Substitutions in a minibinder for the thiol-disulfide oxidoreductase YkuV

How can a small protein grip a surface made largely of loops, where aromatic and aliphatic side chains lie among histidines, acids and exposed backbone groups? It must cover the nonpolar patches without depriving polar groups of hydrogen-bond partners. That is the problem posed by this site on YkuV from Paenibacillus larvae, and the starting design is a 73-residue minibinder. All structures here are computed, and every outcome is a computational prediction of binding, not an experimental measurement.

Target sequence: MKNIFQTLRSLECWNGYQADVLENDSEHTFLYFWSVSCGYCKEILPAIQSFYEEMKNQVNVVGVHVPICEEDLDVSGIDKVILSHKIVTPILLDHHHDLFAIFQMGFLPSFVLIHTSEDVVDKHIGYEHVQDWLAHLHSILAPVKSGN

Starting binder sequence: GLEDLRESAAKNADNRAPYRLRILHLDEDGDILAAPIFLVPEEEVDDLVAELQAIAEEDPDRYRFVPPSRRPN

Predicted structure:
Amino acid sequence: MKNIFQTLRSLECWNGYQADVLENDSEHTFLYFWSVSCGYCKEILPAIQSFYEEMKNQVNVVGVHVPICEEDLDVSGIDKVILSHKIVTPILLDHHHDLFAIFQMGFLPSFVLIHTSEDVVDKHIGYEHVQDWLAHLHSILAPVKSGN
Amino acid sequence: GLEDLRESAAKNADNRAPYRLRILHLDEDGDILAAPIFLVPEEEVDDLVAELQAIAEEDPDRYRFVPPSRRPN
Repeated sequence: MKNIFQTLRSLECWNGYQADVLENDSEHTFLYFWSVSCGYCKEILPAIQSFYEEMKNQVNVVGVHVPICEEDLDVSGIDKVILSHKIVTPILLDHHHDLFAIFQMGFLPSFVLIHTSEDVVDKHIGYEHVQDWLAHLHSILAPVKSGN
Repeated sequence: GLEDLRESAAKNADNRAPYRLRILHLDEDGDILAAPIFLVPEEEVDDLVAELQAIAEEDPDRYRFVPPSRRPN
């Protein structure tokens, strides 16, 4: 049952962004799942922001905040971490895990690359080897240079 | 350890199951590093609670059990 984009569009967006969370008409959307209380999640955020700055014309990059404890539901706490960690991507608030549960990952941080057809192209669970995995996605998504 | 819990959580991540269980993995200062998240049907809750509570009781400096919650439908 493919209802990823319906679920994604049903979620509240964090107030720091005014634009549609799908900022361009790319055929691919990259979701990163994280939480403000998750220490390992915060360690990988700089890598994700760098990936966004390089790839934002080839992929929609969207953060999905997934509470792991009651304190994670506090929007002012979410505001603080987004600002202090300089998160520049759109952020969806997945307070009830509706989007996160679709991908059956059970852990944060987690990442999925999806196509507009709702095919899951790739996913990565956990904080280990995230830089290597992002480099792999970059190779899939970057324009291919002719004659290489 | 944490790796075993992550594998178990991935196997118990039924997106239609209404109950959410978590076990918090803590650093040396007691701050949360990660939390394997289980999504299970009602009939599996009691056994999983007992298992996660036992893990947290055996190593309370590294793990904290969070009581189960029901997701909205």

Each round alters the baseline, the highest-ranking binder up to that point.

What does Arg6→Ile do in the binder's first helix? The arginine lies against target Phe107, hydrogen-bonds to the backbone of Ile125 and forms a salt bridge with Glu128. The variant ranks far worse and is dropped. It yields no reliable model of the complex, so its contacts are unknown. Isoleucine can supply neither the charge nor the side-chain hydrogen bond, which probably accounts for the loss.

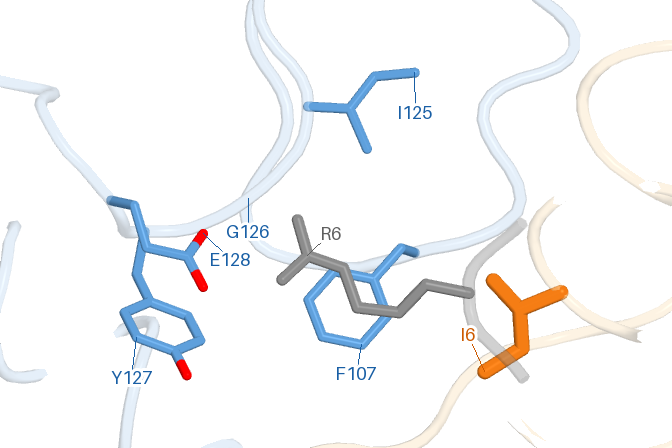
Arg6→Ile, overlaid on the earlier pose near target Phe107, Ile125 and Glu128, with the old side chain gray, the new one orange and target residues blue. Here and below, any dashes link polar atoms that lie close in one sampled model; only those that persist from model to model count as bonds in the text.

How does Ile37→His fare in the second strand? The isoleucine touches target His97, Phe100 and Gly106, and makes a backbone hydrogen bond with Gly106. The calculation strongly disfavors the substitution, and the starting design remains the baseline. Again the binder cannot be placed with confidence. A flat, polar ring plausibly fits poorly where a branched hydrocarbon sat.

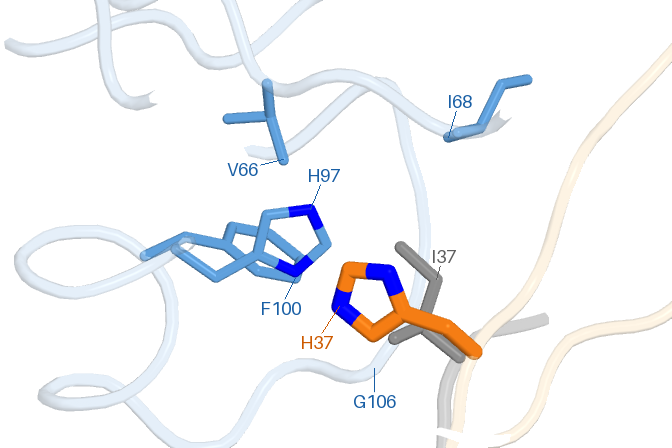
Ile37→His, overlaid on the earlier pose near target His97, Phe100 and Gly106.

What follows from Ala13→Gln, at a loop position resting against target Gln104? The modelled interface improves, and this becomes the baseline. Gln13 keeps the contact and adds a hydrogen bond to Gln104 involving the backbone. That bond may be the source of the gain, although binder Ala9 loses touch with target Gly106, and binder Asn15 with Ile102.

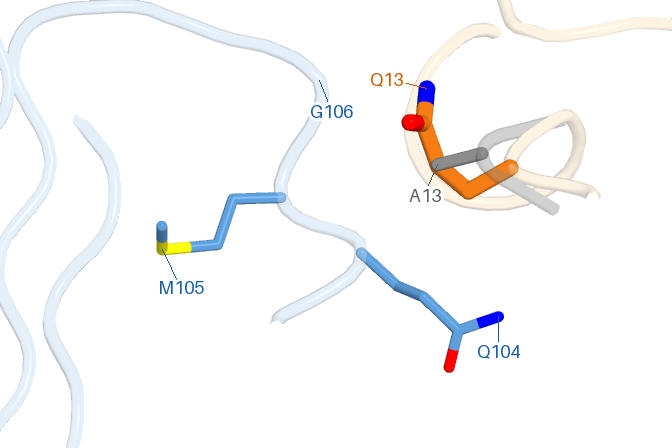
Ala13→Gln beside target Gln104, Met105 and Gly106.

What is the effect of His25→Phe in the first strand, where the histidine only grazes target Tyr40? It comes out ahead in the prediction and is carried forward. Phenylalanine also just brushes Tyr40, while binder Glu3 now lies near the like charge of target Glu128. These contacts do not explain the improvement.

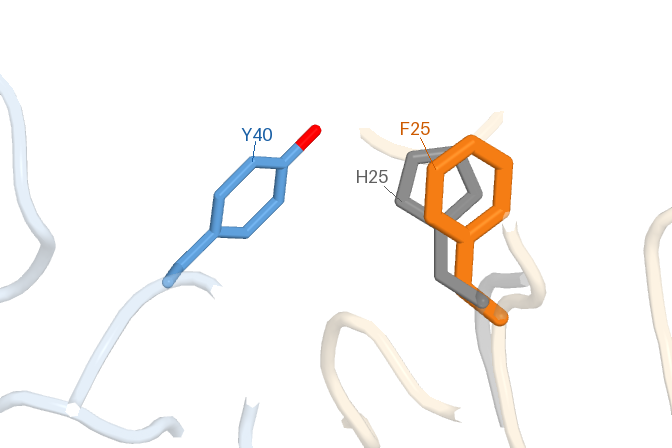
His25→Phe near target Tyr40.

How does the pair Arg20→Val/Leu39→Phe compare? In the first strand Arg20 touches target His97, and in the second Leu39 touches Ala101. The pair ranks better, and both substitutions join the baseline. Val20 still meets His97, while Phe39 spreads across His97, Phe100 and Ala101. Among other shifts, binder Leu24 gains contact with target Ile68, and Ile37 leaves His97. Fuller coverage by the aromatic ring is a reasonable explanation, but neither substitution is tested alone.

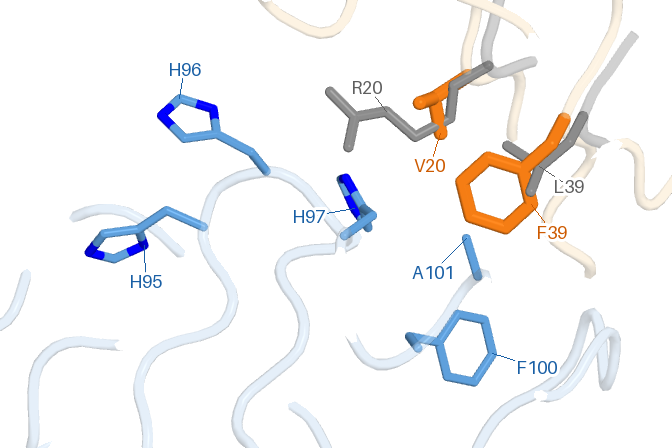
Arg20→Val/Leu39→Phe beside target His97, Phe100 and Ala101.

Where does Ile37→Met rank? By now the isoleucine sits against target Phe100, Gly106 and Leu108, with its backbone still bonded to Gly106. The modelled interface deteriorates sharply, so isoleucine stays. Methionine preserves these interactions and reaches target Ile68, but binder Leu24 loses Ile68 and binder Arg71 loses His96. Taken with the histidine result, this suggests that the position needs isoleucine's compact, branched shape as well as its nonpolar character.

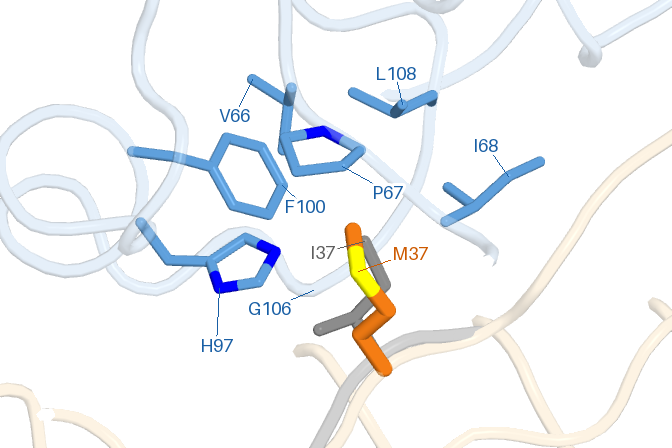
Ile37→Met among target Ile68, Phe100, Gly106 and Leu108.

What happens with Leu2→Met, where the first helix leans on target Phe107? The ranking is essentially unchanged, and the baseline keeps leucine. Methionine only skims the ring, and contacts from binder Ala9 to target Gly106 and from binder Phe25 to Tyr40 disappear. Close packing at position 2 seems to contribute little.

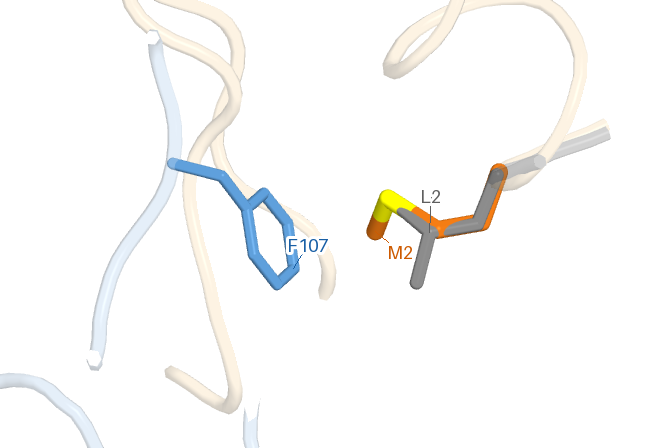
Leu2→Met next to target Phe107.

How is Ile32→His received in the loop before the second strand? The isoleucine lies against target Ser37 and forms a backbone-to-backbone hydrogen bond with Gly39. The variant falls behind in the prediction and is set aside. Histidine retains both interactions, and the same Ala9 and Phe25 contacts lapse as in the previous round, where they cost nothing evident. The ring's polarity or shape may be responsible, but the contacts do not settle it.

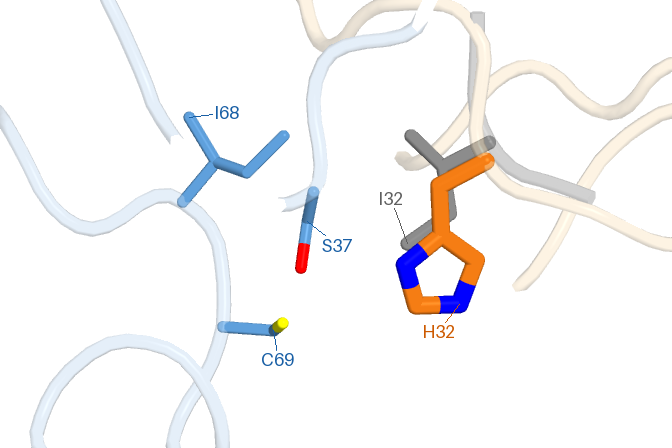
Ile32→His near target Ser37, Ile68 and Cys69.

What comes of Leu24→Tyr/Ile32→Gly/Pro72→Lys? Leu24 in the first strand touches target Ile68, Ile32 meets Ser37 and Gly39, and Pro72 in the tail rests on His96. The combination ranks far worse, and none of it is kept. No dependable pose emerges. Tyrosine could crowd Ile68, and gaining a glycine or losing a proline could loosen a loop, but the damage cannot be assigned to any one substitution.

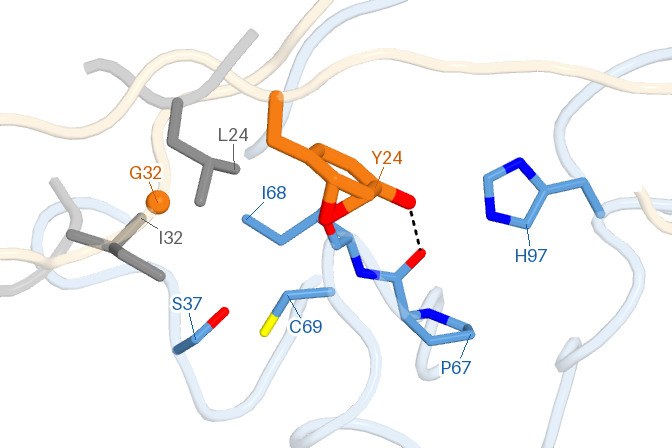
Leu24→Tyr/Ile32→Gly with target Ser37, Pro67, Ile68, Cys69 and His97.

What about Ile32→Val, which shortens the side chain lying against target Ser37? The calculation finds little to choose between them, and the baseline stands. Valine holds the Ser37 contact and the backbone bond to Gly39, while binder Phe25 slips off target Tyr40. Isoleucine's extra carbon appears dispensable.

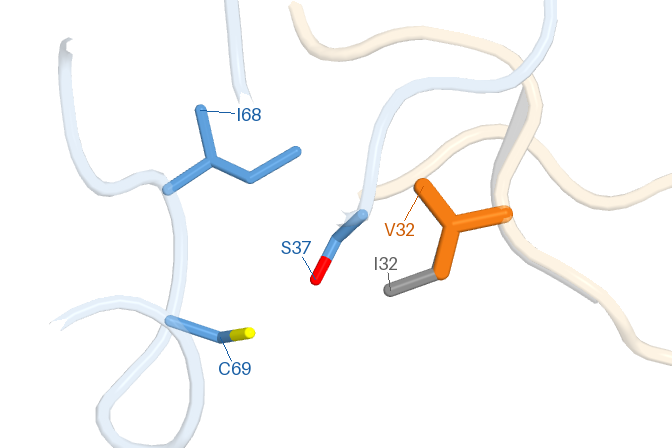
Ile32→Val near target Ser37, Ile68 and Cys69.

How does Asn15→Glu/Phe39→Trp perform? The loop asparagine touches target Ala101, and the phenylalanine covers His97, Phe100 and Ala101. This pair is heavily disfavored by the calculation and is discarded. Glu15 still meets Ala101, but Trp39 loses Phe100. Nearby, binder Ile37 trades target Leu108 for His97, Val20 leaves His97, and Leu24 leaves Ile68. The larger ring may disturb the packing, or the new charge may sit badly beside alanine; this round cannot separate the two.

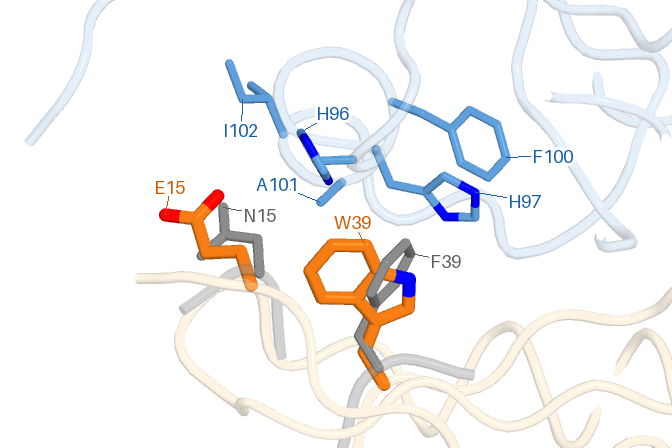
Asn15→Glu/Phe39→Trp beside target His97, Phe100, Ala101 and Ile102.

What does Ile32→Gln do, putting an amide where hydrocarbon meets target Ser37? It comes out far behind in the prediction, so isoleucine remains. Glutamine hydrogen-bonds to Ser37 and keeps the backbone bond to Gly39, while binder Phe25 and Arg71 lose target Tyr40 and His96, respectively. Since histidine also ranks worse and valine does not, the position seems to prefer a compact nonpolar group, even when a polar one finds a partner.

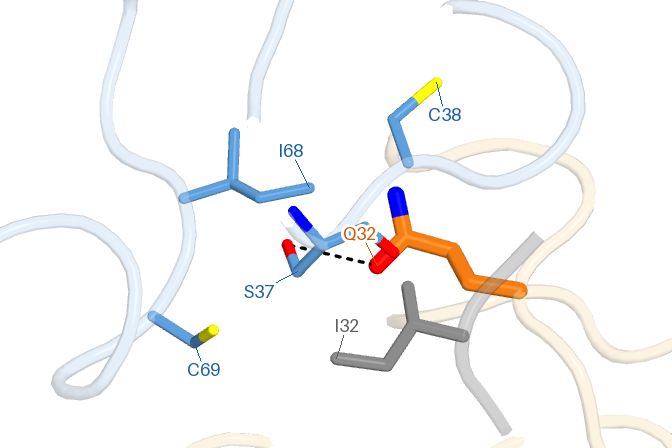
Ile32→Gln near target Ser37, Cys38, Ile68 and Cys69.

Where does Arg6→Thr/Ile32→Pro land? Arg6 engages target Phe107, Ile125 and Glu128, and Ile32 meets Ser37 and Gly39. The modelled interface deteriorates greatly, and the pair is rejected. Thr6 still touches Phe107 but lacks the hydrogen bond and salt bridge. Pro32 keeps isoleucine's interactions, and binder Leu33 now also lies against target Gly39. The first round makes the loss of arginine the likelier cause, though this pair alone cannot clear proline.

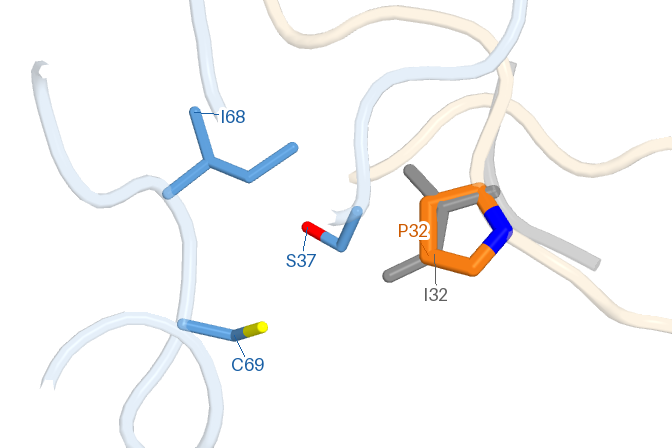
Ile32→Pro near target Ser37, Ile68 and Cys69.

What results from Asn12→Tyr/Asn15→Pro/Ser69→Arg, all in loops? Asn15 touches target Ala101, while Asn12 and Ser69 have no consistent partner on the target. The combination is favored by the calculation and becomes the baseline. Pro15 nestles against Ala101, Ile102 and Gln104; Arg69 lightly brushes Leu73, His95 and His96; and Tyr12 makes no lasting contact. Binder Gln13 gains a hydrogen bond to the backbone of target Gly106, though Ala9, Phe25 and Arg71 give up packing contacts. Proline may steady the loop while covering more surface, but the credit belongs to the set.

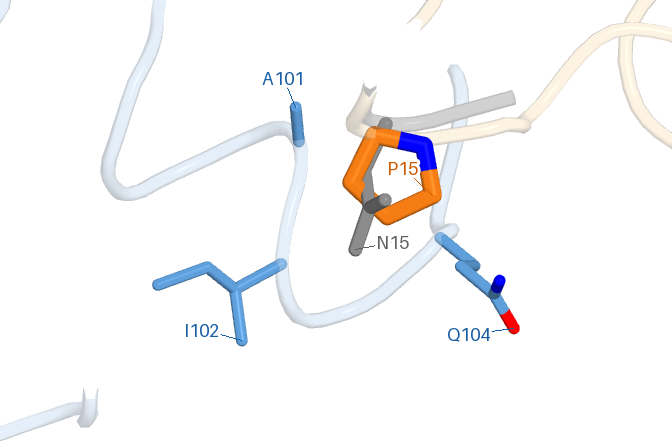
Asn15→Pro against target Ala101, Ile102 and Gln104.

How does Leu2→Pro affect the helix end that rests on target Phe107? It ranks about level with the baseline and is not adopted. Proline has no stable contact with the target, binder Phe25 now meets Phe107, and binder Glu3 moves away from target Glu128. Like methionine, it suggests a permissive position, and proline is often tolerated at the start of a helix.

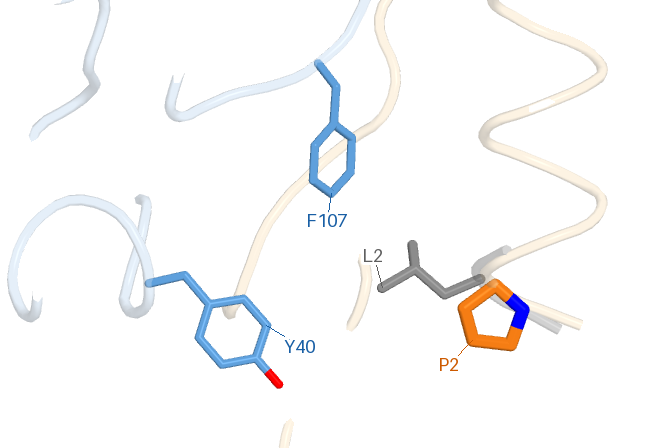
Leu2→Pro with target Tyr40 and Phe107.

What does Ile32→Pro do alone, in place of the isoleucine that meets target Ser37 and Gly39? The prediction hardly moves, and isoleucine is retained. Proline preserves the Ser37 contact and the backbone bond, and binder Leu33 again settles against target Gly39. This fits a preference for compact nonpolar residues. It also points to Arg6→Thr as the harmful half of the earlier pair, although the baseline has changed since then.

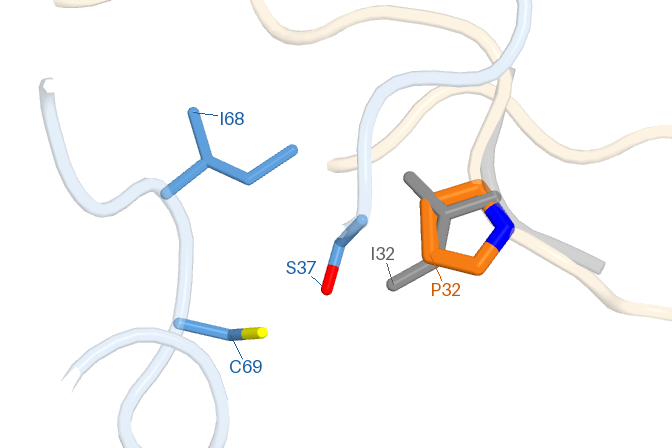
Ile32→Pro beside target Ser37, Ile68 and Cys69.

The best design overall carries Asn12→Tyr/Ala13→Gln/Asn15→Pro/Arg20→Val/His25→Phe/Leu39→Phe/Ser69→Arg. It ranks far better than the starting design, and its interface is predicted with confidence.

Final binder sequence: GLEDLRESAAKYQDPRAPYVLRILFLDEDGDILAAPIFFVPEEEVDDLVAELQAIAEEDPDRYRFVPPRRRPN

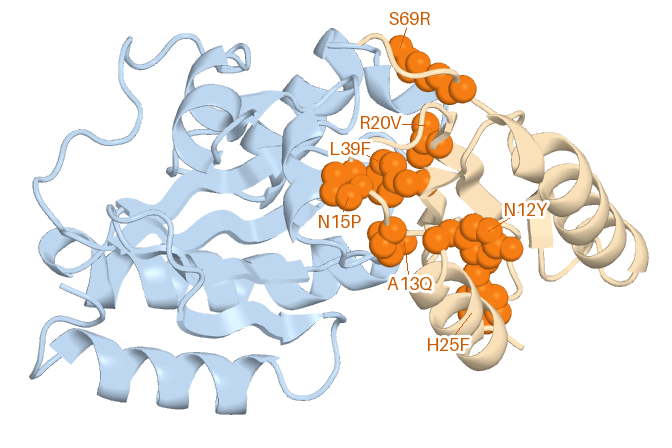
The whole final complex, with the target pale blue, the binder pale orange and side chains that differ from the start as orange spheres.

For this target, the predictions favor a binder that pairs with exposed backbone and covers the neighboring nonpolar surface. Binder residues 32 and 33 hydrogen-bond to the backbone at target Gly39 and Tyr40, and residue 37 does so at Gly106. Of the side chains tried, the calculation prefers arginine at position 6, against target Phe107 and Glu128, and isoleucine at 37, among Ile68, Phe100, Gly106 and Leu108. Position 32 accepts isoleucine, valine or proline, and position 2 is forgiving.

Glutamine at 13 is favored beside target Gln104, as is phenylalanine at 25, for unclear reasons. Phe39 over target His97, Phe100 and Ala101, Val20 by His97, and Pro15 by Ala101, Ile102 and Gln104 have support only within combinations. Binder Arg71 also forms a salt bridge with target Asp98 in the final model, though it is never varied.

The predictions argue against removing Arg6, putting histidine or methionine at 37, or placing histidine or glutamine at 32. Tryptophan at 39, glutamate at 15, tyrosine at 24, glycine at 32 and lysine at 72 deserve caution, having appeared only in disfavored combinations. An added contact or hydrogen bond does not by itself ensure better predicted binding, and it seems to help only when the side chain also suits its surroundings.